# Tuning a nanobody against a bacterial VOC domain-containing protein

The target, a bacterial VOC domain-containing protein: MSELEHVNVTVPDPKATAGMLIDLFGWHIRWEGPSMEGQGYTVHVGSEKSYVALYTGPGPQTVPKKDASYVTRGGLNHLGVVVDDLDAVETKVKSLGFEPTSHADYEPGRRFYFTDADGVEIEVISYDKV

The starting nanobody (VHH): QVQLVESGGGLVQPGGSLRLSCAASGSIDLILGMGWYRQAPGEQRESVASMVFYAGPNYADSVKGRFTISRDNAKNTVALQMNSLKPEDTAVYYCHARLYISRKVEDYWGQGTQVTVSS

Predicted structure:
Amino acid sequence: MSELEHVNVTVPDPKATAGMLIDLFGWHIRWEGPSMEGQGYTVHVGSEKSYVALYTGPGPQTVPKKDASYVTRGGLNHLGVVVDDLDAVETKVKSLGFEPTSHADYEPGRRFYFTDADGVEIEVISYDKV
Amino acid sequence: QVQLVESGGGLVQPGGSLRLSCAASGSIDLILGMGWYRQAPGEQRESVASMVFYAGPNYADSVKGRFTISRDNAKNTVALQMNSLKPEDTAVYYCHARLYISRKVEDYWGQGTQVTVSS
């Protein structure tokens, strides 16, 4: 059986982004260190089953235009994270100064989106409507 | 073993300034945030200023414009510059940190430093 184990995302400060994900989702650092290819730094943060590999890249970074991924072939648009208590996570997201948007309540559950300081879009989902 | 050590408290006249400093030491995997709380005699401990490392600082309404929190990541240190001090600012000031250690997030507190604003 195959499972999606991780995605890799370029961010300016992997430790800072890892801290946000730990704070919001109760994740943990699975591994961190310099890239094996010798350039950049990586933090793996997630649950026991899956993680995000936060990576500096091998050199200077660029900032894409807002929503560029949605019109770019091969673009990755957002990360989806399922949580037990959507309202509690939304409160934490607001307390960090981020803006929850695109709230929906439909089968199989509820969700909202936010964009972090680095432009990473995250969908937060709960499947337990009651 | 993790320790938070505050310094910089003391006695000052109304309108004066003080700078508090707090250093976190020990085996720390990640600092999620650091900040300052205060407690006057007979009162509950209240948040004064805080800084999470992936967002901007927060201040209590009573200190906005007078107090500034800053950090030095290389030294695991947070400072609180307190200007235009008032008698109402008299309290024990506690450093607080949310630390990630061995896959756990826990709150740590300093032992407190007294700030007294009096004529």

The site combined two helical stretches of the target, Lys15 to Asp23 and Lys92 to Leu96, with a strand carrying His28 and Ile29. The nanobody initially set its CDR1 and CDR2 loops against the helices, while CDR3 reached both Asp23 and the strand. Numbering runs sequentially along each chain and follows no antibody scheme.

All structures and binding effects were computed, not measured. Each mutant was built on the best design so far, called the working design, and compared with it.

## 1. p.Phe53Thr + p.Asn58Lys

Predicted binding was improved by these CDR2 swaps. Asn58 had only grazed the target's Ser95, whereas the longer lysine hydrogen bonded to its backbone. Thr53, like the bulky phenylalanine before it, brushed the target's Ala16. Either swap could have helped, and both entered the working design.

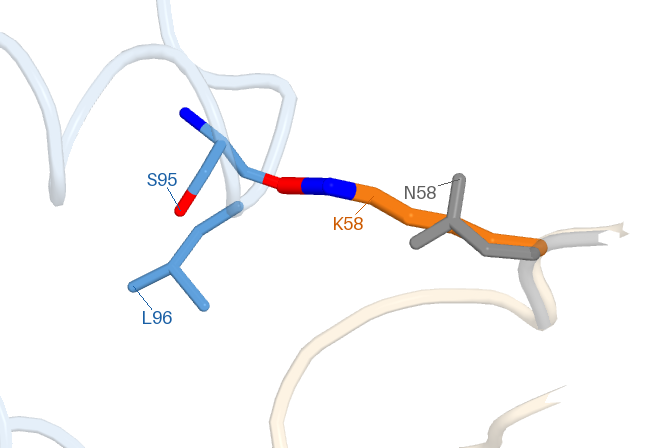
The p.Asn58Lys swap near target Ser95 and Leu96, with the old side chain gray, the new one orange and the target's residues blue. Only one of the repeated predictions is pictured each time, with dashes for its possible hydrogen bonds; the description keeps to bonds found in a majority of the models.

## 2. p.Leu30Val + p.Val105Ala

The calculation disfavored this mutant, and it was dropped. Leu30 had rested against the target's Lys15, which the shorter valine only skimmed, and Ala105 lost a faint contact with target Ile22. Elsewhere, the binder's Arg98 lost its salt bridge to Asp23. A new backbone hydrogen bond from binder Asp29 to Lys15 and closer packing of Thr53 against Ala16 apparently did not compensate.

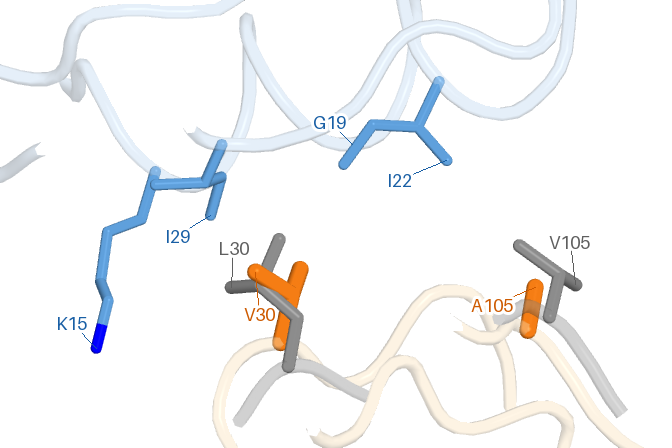
The p.Leu30Val + p.Val105Ala swaps beside target Lys15, Gly19, Ile22 and Ile29.

## 3. p.Leu32Phe + p.Arg98His

This pair was computed to be strongly unfavorable and was discarded. Leu32 had covered the target's Gly19, and Arg98 had paired with its Asp23. The mutant could not be placed reliably, so its contacts were unknown. Phenylalanine may have crowded the helix, while histidine, shorter than arginine and mostly neutral, would be a poor salt bridge partner.

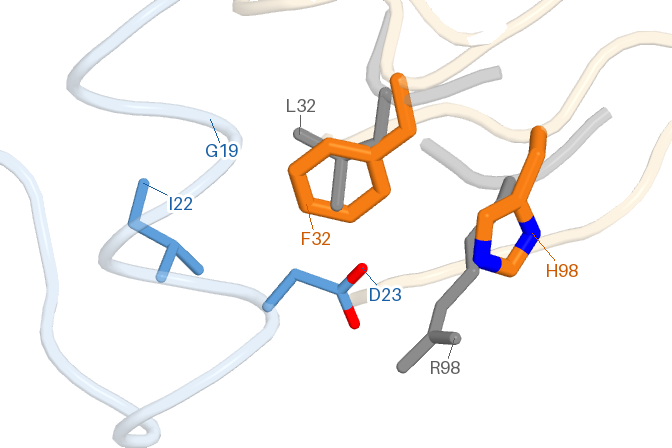
The p.Leu32Phe + p.Arg98His swaps with target Gly19, Ile22 and Asp23.

## 4. p.Thr53Ser + p.Lys58Asn

Predicted binding was essentially unchanged, so Thr53 and Lys58 stayed. Serine settled closer against the target's Ala16, while Asn58 gave up the hydrogen bond to Ser95. This mutant differed from the start only at position 53, suggesting that a small residue in place of phenylalanine was useful even without that bond.

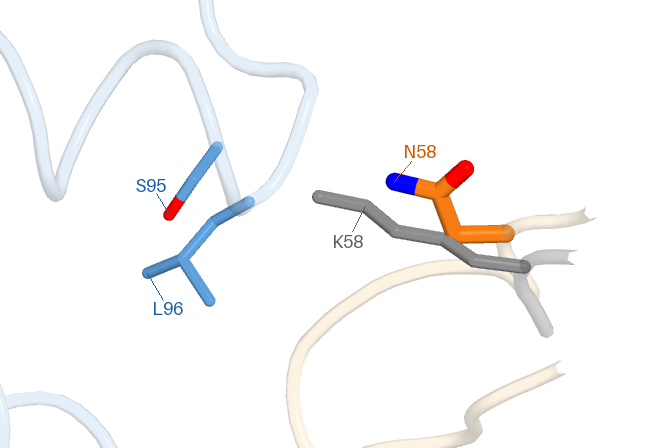
The p.Lys58Asn swap near target Ser95 and Leu96.

## 5. p.Tyr100Ser + p.Arg103Pro

These CDR3 swaps sharply reduced predicted binding and were not kept. Tyr100 had lain across the target's Ile22, His28 and Ile29, hydrogen bonding to the Ile29 backbone. Arg103 had packed against and hydrogen bonded to target His28, and formed a salt bridge with Glu48. No dependable complex emerged. Serine probably could not cover the ring's footprint, and proline may have distorted the loop.

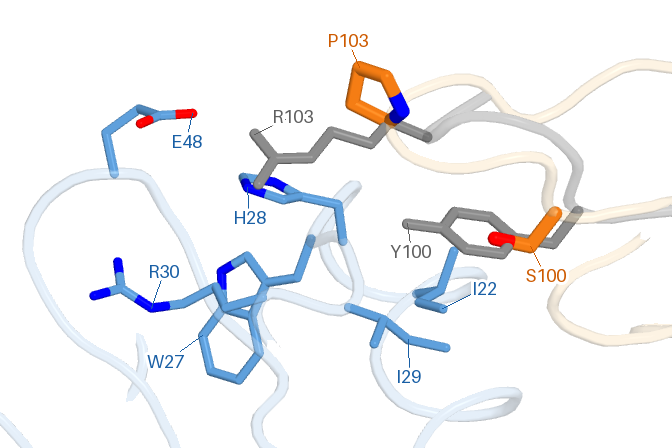
The p.Tyr100Ser + p.Arg103Pro swaps by target Ile22, His28, Ile29 and Glu48.

## 6. p.Val52Tyr + p.Arg103Met

The calculation favored this mutant, which became the working design. Tyr52 touched the target's Leu96 lightly, as valine had, and also brushed Asp23. Met103 still leaned on target His28, but without arginine's hydrogen bond or its salt bridge to Glu48. Those polar contacts therefore looked dispensable, though the gain could not be assigned to either swap.

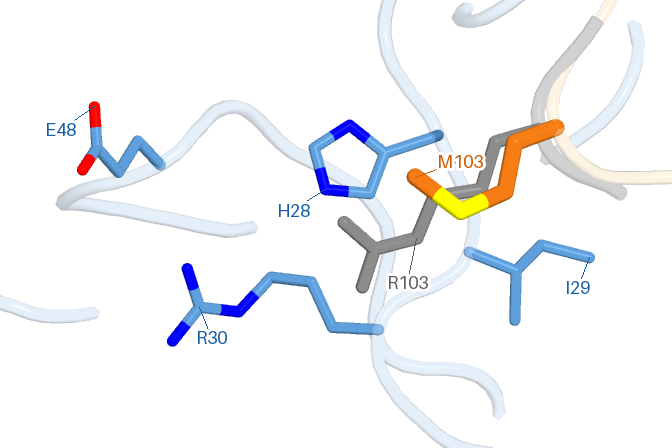
The p.Arg103Met swap with target His28, Ile29, Arg30 and Glu48.

## 7. p.Leu30Phe + p.Tyr54Gly

Predicted binding was greatly reduced, and neither swap survived. Leu30 had contacted the target's Lys15 and Ile29. Tyr54 had spanned both helices, meeting Ala16, Gly19, Met20, Asp23 and Leu96 and hydrogen bonding to Asp23. The mutant's placement was uncertain, but glycine would leave that broad patch uncovered, and the larger Phe30 may have added to the cost.

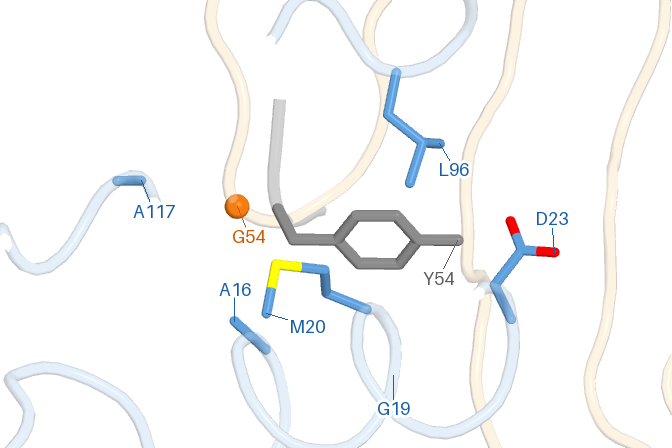
The p.Tyr54Gly swap among target Ala16, Gly19, Met20, Asp23 and Leu96.

## 8. p.Leu32Ile + p.Arg98Lys

These swaps were computed to be unfavorable and were set aside. Ile32 still covered the target's Gly19, but Lys98 scarcely reached Asp23, suggesting that positive charge alone could not replace arginine's length and forked tip. The nanobody also shifted. Its Leu30 traded Ile29 for Ala16 and its Tyr100 gained Lys15, but Tyr54 lost packing against Ala16 and Asp23. Binder Asp29 also approached the target's similarly charged Glu32.

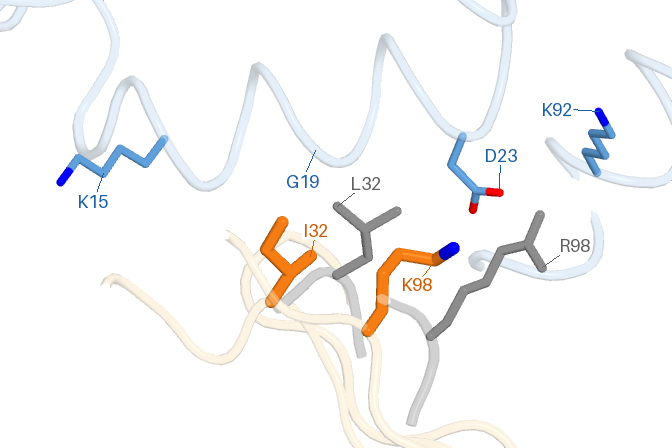
The p.Leu32Ile + p.Arg98Lys swaps near target Lys15, Gly19, Asp23 and Lys92.

## 9. p.Leu30Met + p.Tyr100Asn

Heavily disfavored by the calculation, this mutant was dropped. It gave no trustworthy arrangement to compare with Leu30 on the target's Lys15 and Ile29, or Tyr100 along the strand. Asparagine can hydrogen bond but, like serine, lacks a broad ring. That offered a plausible explanation, although methionine's share was unknown.

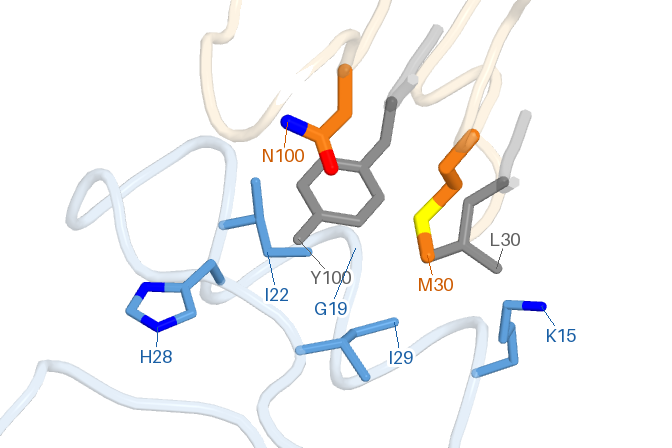
The p.Leu30Met + p.Tyr100Asn swaps beside target Lys15, Ile22, His28 and Ile29.

## 10. p.Leu32Trp + p.Arg98Glu

The computed effect was very unfavorable, and the working design stood. With no reliable complex, the reasons could only be inferred. Tryptophan was probably too large for leucine's place over the target's Gly19. Glutamate removed a positive charge near target Lys92, but would turn the attraction to Asp23 into repulsion.

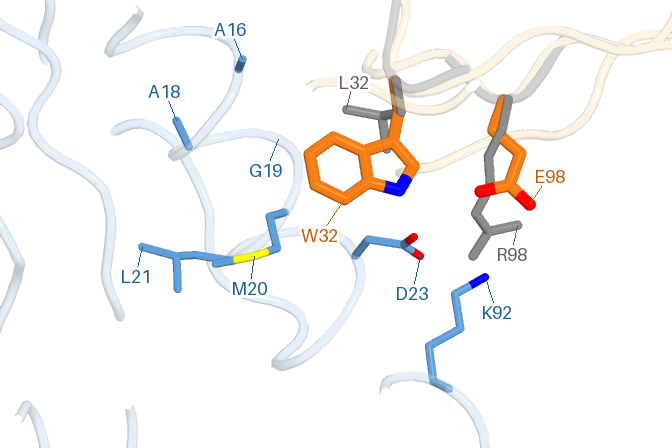
The p.Leu32Trp + p.Arg98Glu swaps laid onto the earlier design's pose, with target Gly19, Asp23 and Lys92.

## 11. p.Ile101Val + p.Val105Ala

Predicted binding was improved, and both swaps were carried forward. Neither residue at position 101 made lasting contact with the target, and Ala105 grazed its Ile22 as valine had, so the contacts did not explain the gain. Ala105 had also appeared in mutant 2, hinting that Val30 was the liability there, although the backgrounds differed.

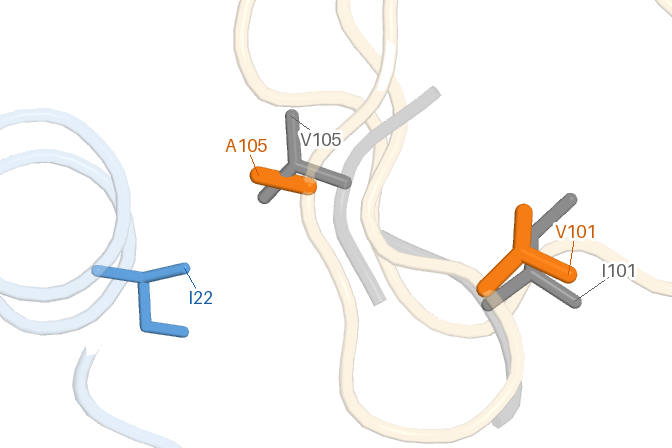
The p.Ile101Val + p.Val105Ala swaps with target Ile22.

## 12. p.Tyr54His + p.Ala105Trp

The calculation strongly disfavored this pair, which was discarded. The nanobody found no convincing position on the target. Histidine is smaller and more polar than tyrosine, and may have failed to span the helices while bonding to the target's Asp23. Tryptophan could also have crowded the spot where Ala105 had just touched target Ile22.

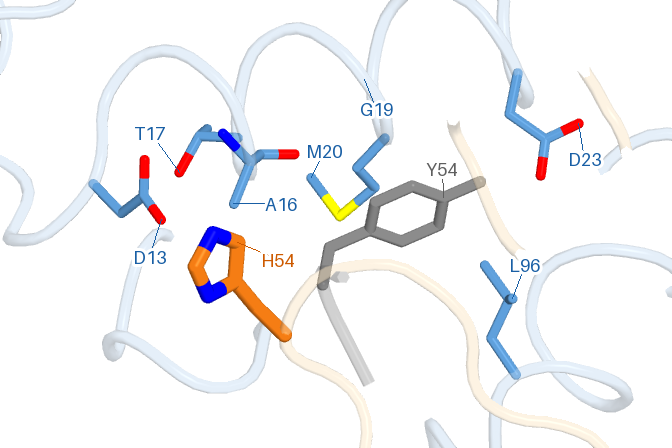
The p.Tyr54His swap laid onto the earlier design's pose, among target Ala16, Gly19, Met20, Asp23 and Leu96.

## 13. p.Lys58Pro + p.Arg98Tyr

This mutant had reduced predicted binding and was not adopted. Proline lost lysine's hydrogen bond to the target's Ser95. Tyr98 lay against target Asp23 but, being neutral, could not form arginine's salt bridge. The binder's Leu32 gained packing against Ile22, seemingly too little to offset those losses.

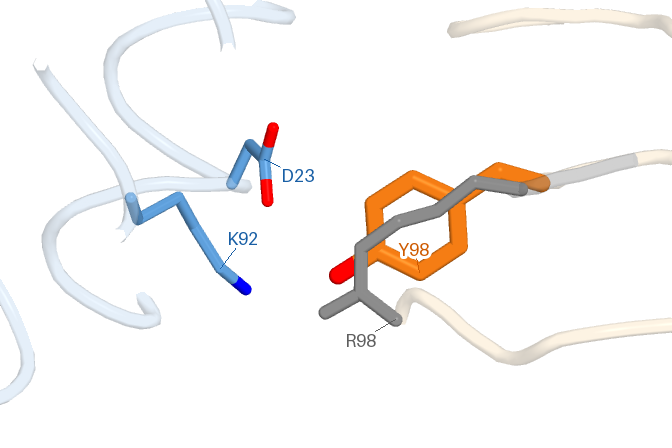
The p.Arg98Tyr swap near target Asp23 and Lys92.

## 14. p.Gly56Arg + p.Glu106Lys

These swaps were computed to be about neutral and were not retained. Neither position engaged the target consistently before or after, which probably explained why the added positive charge mattered so little.

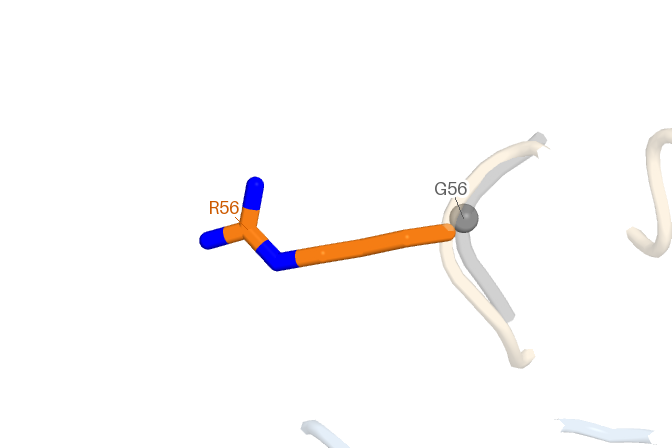
The p.Gly56Arg swap, with no target residue close enough to draw.

## 15. p.Ser102Asp + p.Glu106Lys

Predicted binding was about the same, leaving the working design in place. Old and new side chains alike lacked sustained contact with the target. Even within CDR3, positions off the interface appeared to tolerate changes in charge.

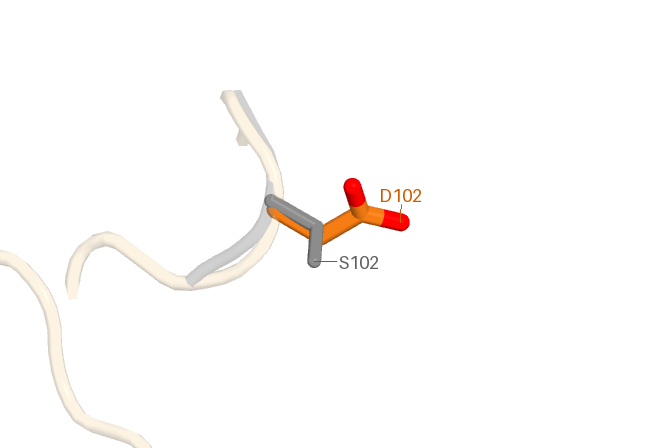
The p.Ser102Asp swap, with no target residue within drawing range.

## 16. p.Leu32Arg + p.Tyr100Arg

This mutant was computed to be highly unfavorable and was rejected. Its binding geometry could not be predicted with confidence. Leu32 had covered the target's Gly19, and Tyr100 its Ile22, His28 and Ile29. Burying charged arginines on this largely nonpolar surface would probably be costly.

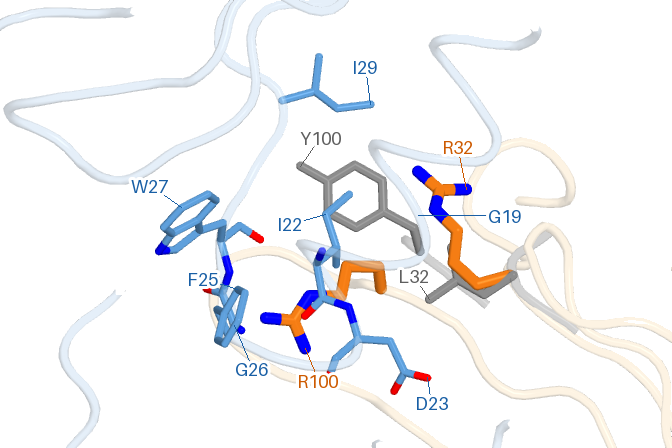
The p.Leu32Arg + p.Tyr100Arg swaps laid onto the earlier design's pose, with target Gly19, Ile22, Asp23 and Ile29.

## The final design and what the target wants

Mutant 11 was the best overall, with a confidently modelled interface and predicted binding far better than the start. It carried p.Val52Tyr + p.Phe53Thr + p.Asn58Lys + p.Ile101Val + p.Arg103Met + p.Val105Ala.

Its sequence: QVQLVESGGGLVQPGGSLRLSCAASGSIDLILGMGWYRQAPGEQRESVASMYTYAGPKYADSVKGRFTISRDNAKNTVALQMNSLKPEDTAVYYCHARLYVSMKAEDYWGQGTQVTVSS

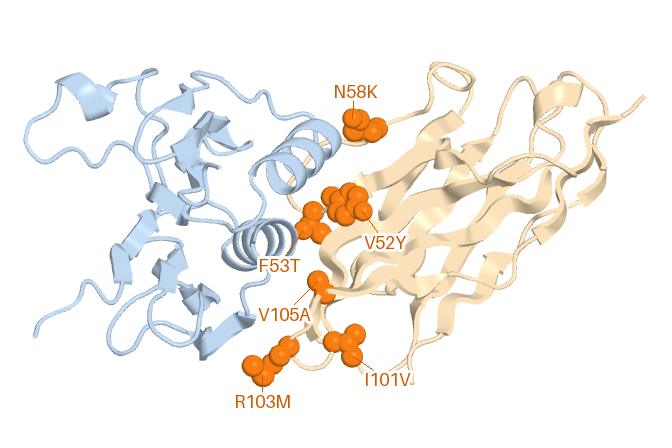
The final complex, with the target pale blue, the binder pale orange and side chains that differ from the start as orange spheres.

The predictions favored keeping the core and adjusting its edges, although paired swaps left each position's role an inference. That core comprised the binder's Tyr54, bridging the helices and hydrogen bonding to target Asp23; Arg98, forming a salt bridge with the same aspartate; and Tyr100, covering the strand and bonding to the Ile29 backbone. Leucines at binder positions 30 and 32 suited the surface at Lys15 and Gly19.

At the edges, the calculation favored a small residue at 53 beside target Ala16, in designs that also came to carry Tyr52 against Leu96, Lys58 reaching the Ser95 backbone, Met103 on His28, and the compact Val101 and Ala105. Charge changes at 56, 102 and 106 brought no predicted benefit. The mutants to avoid were those that replaced either core tyrosine, gave up Arg98, or changed the size, shape or charge of the two CDR1 leucines.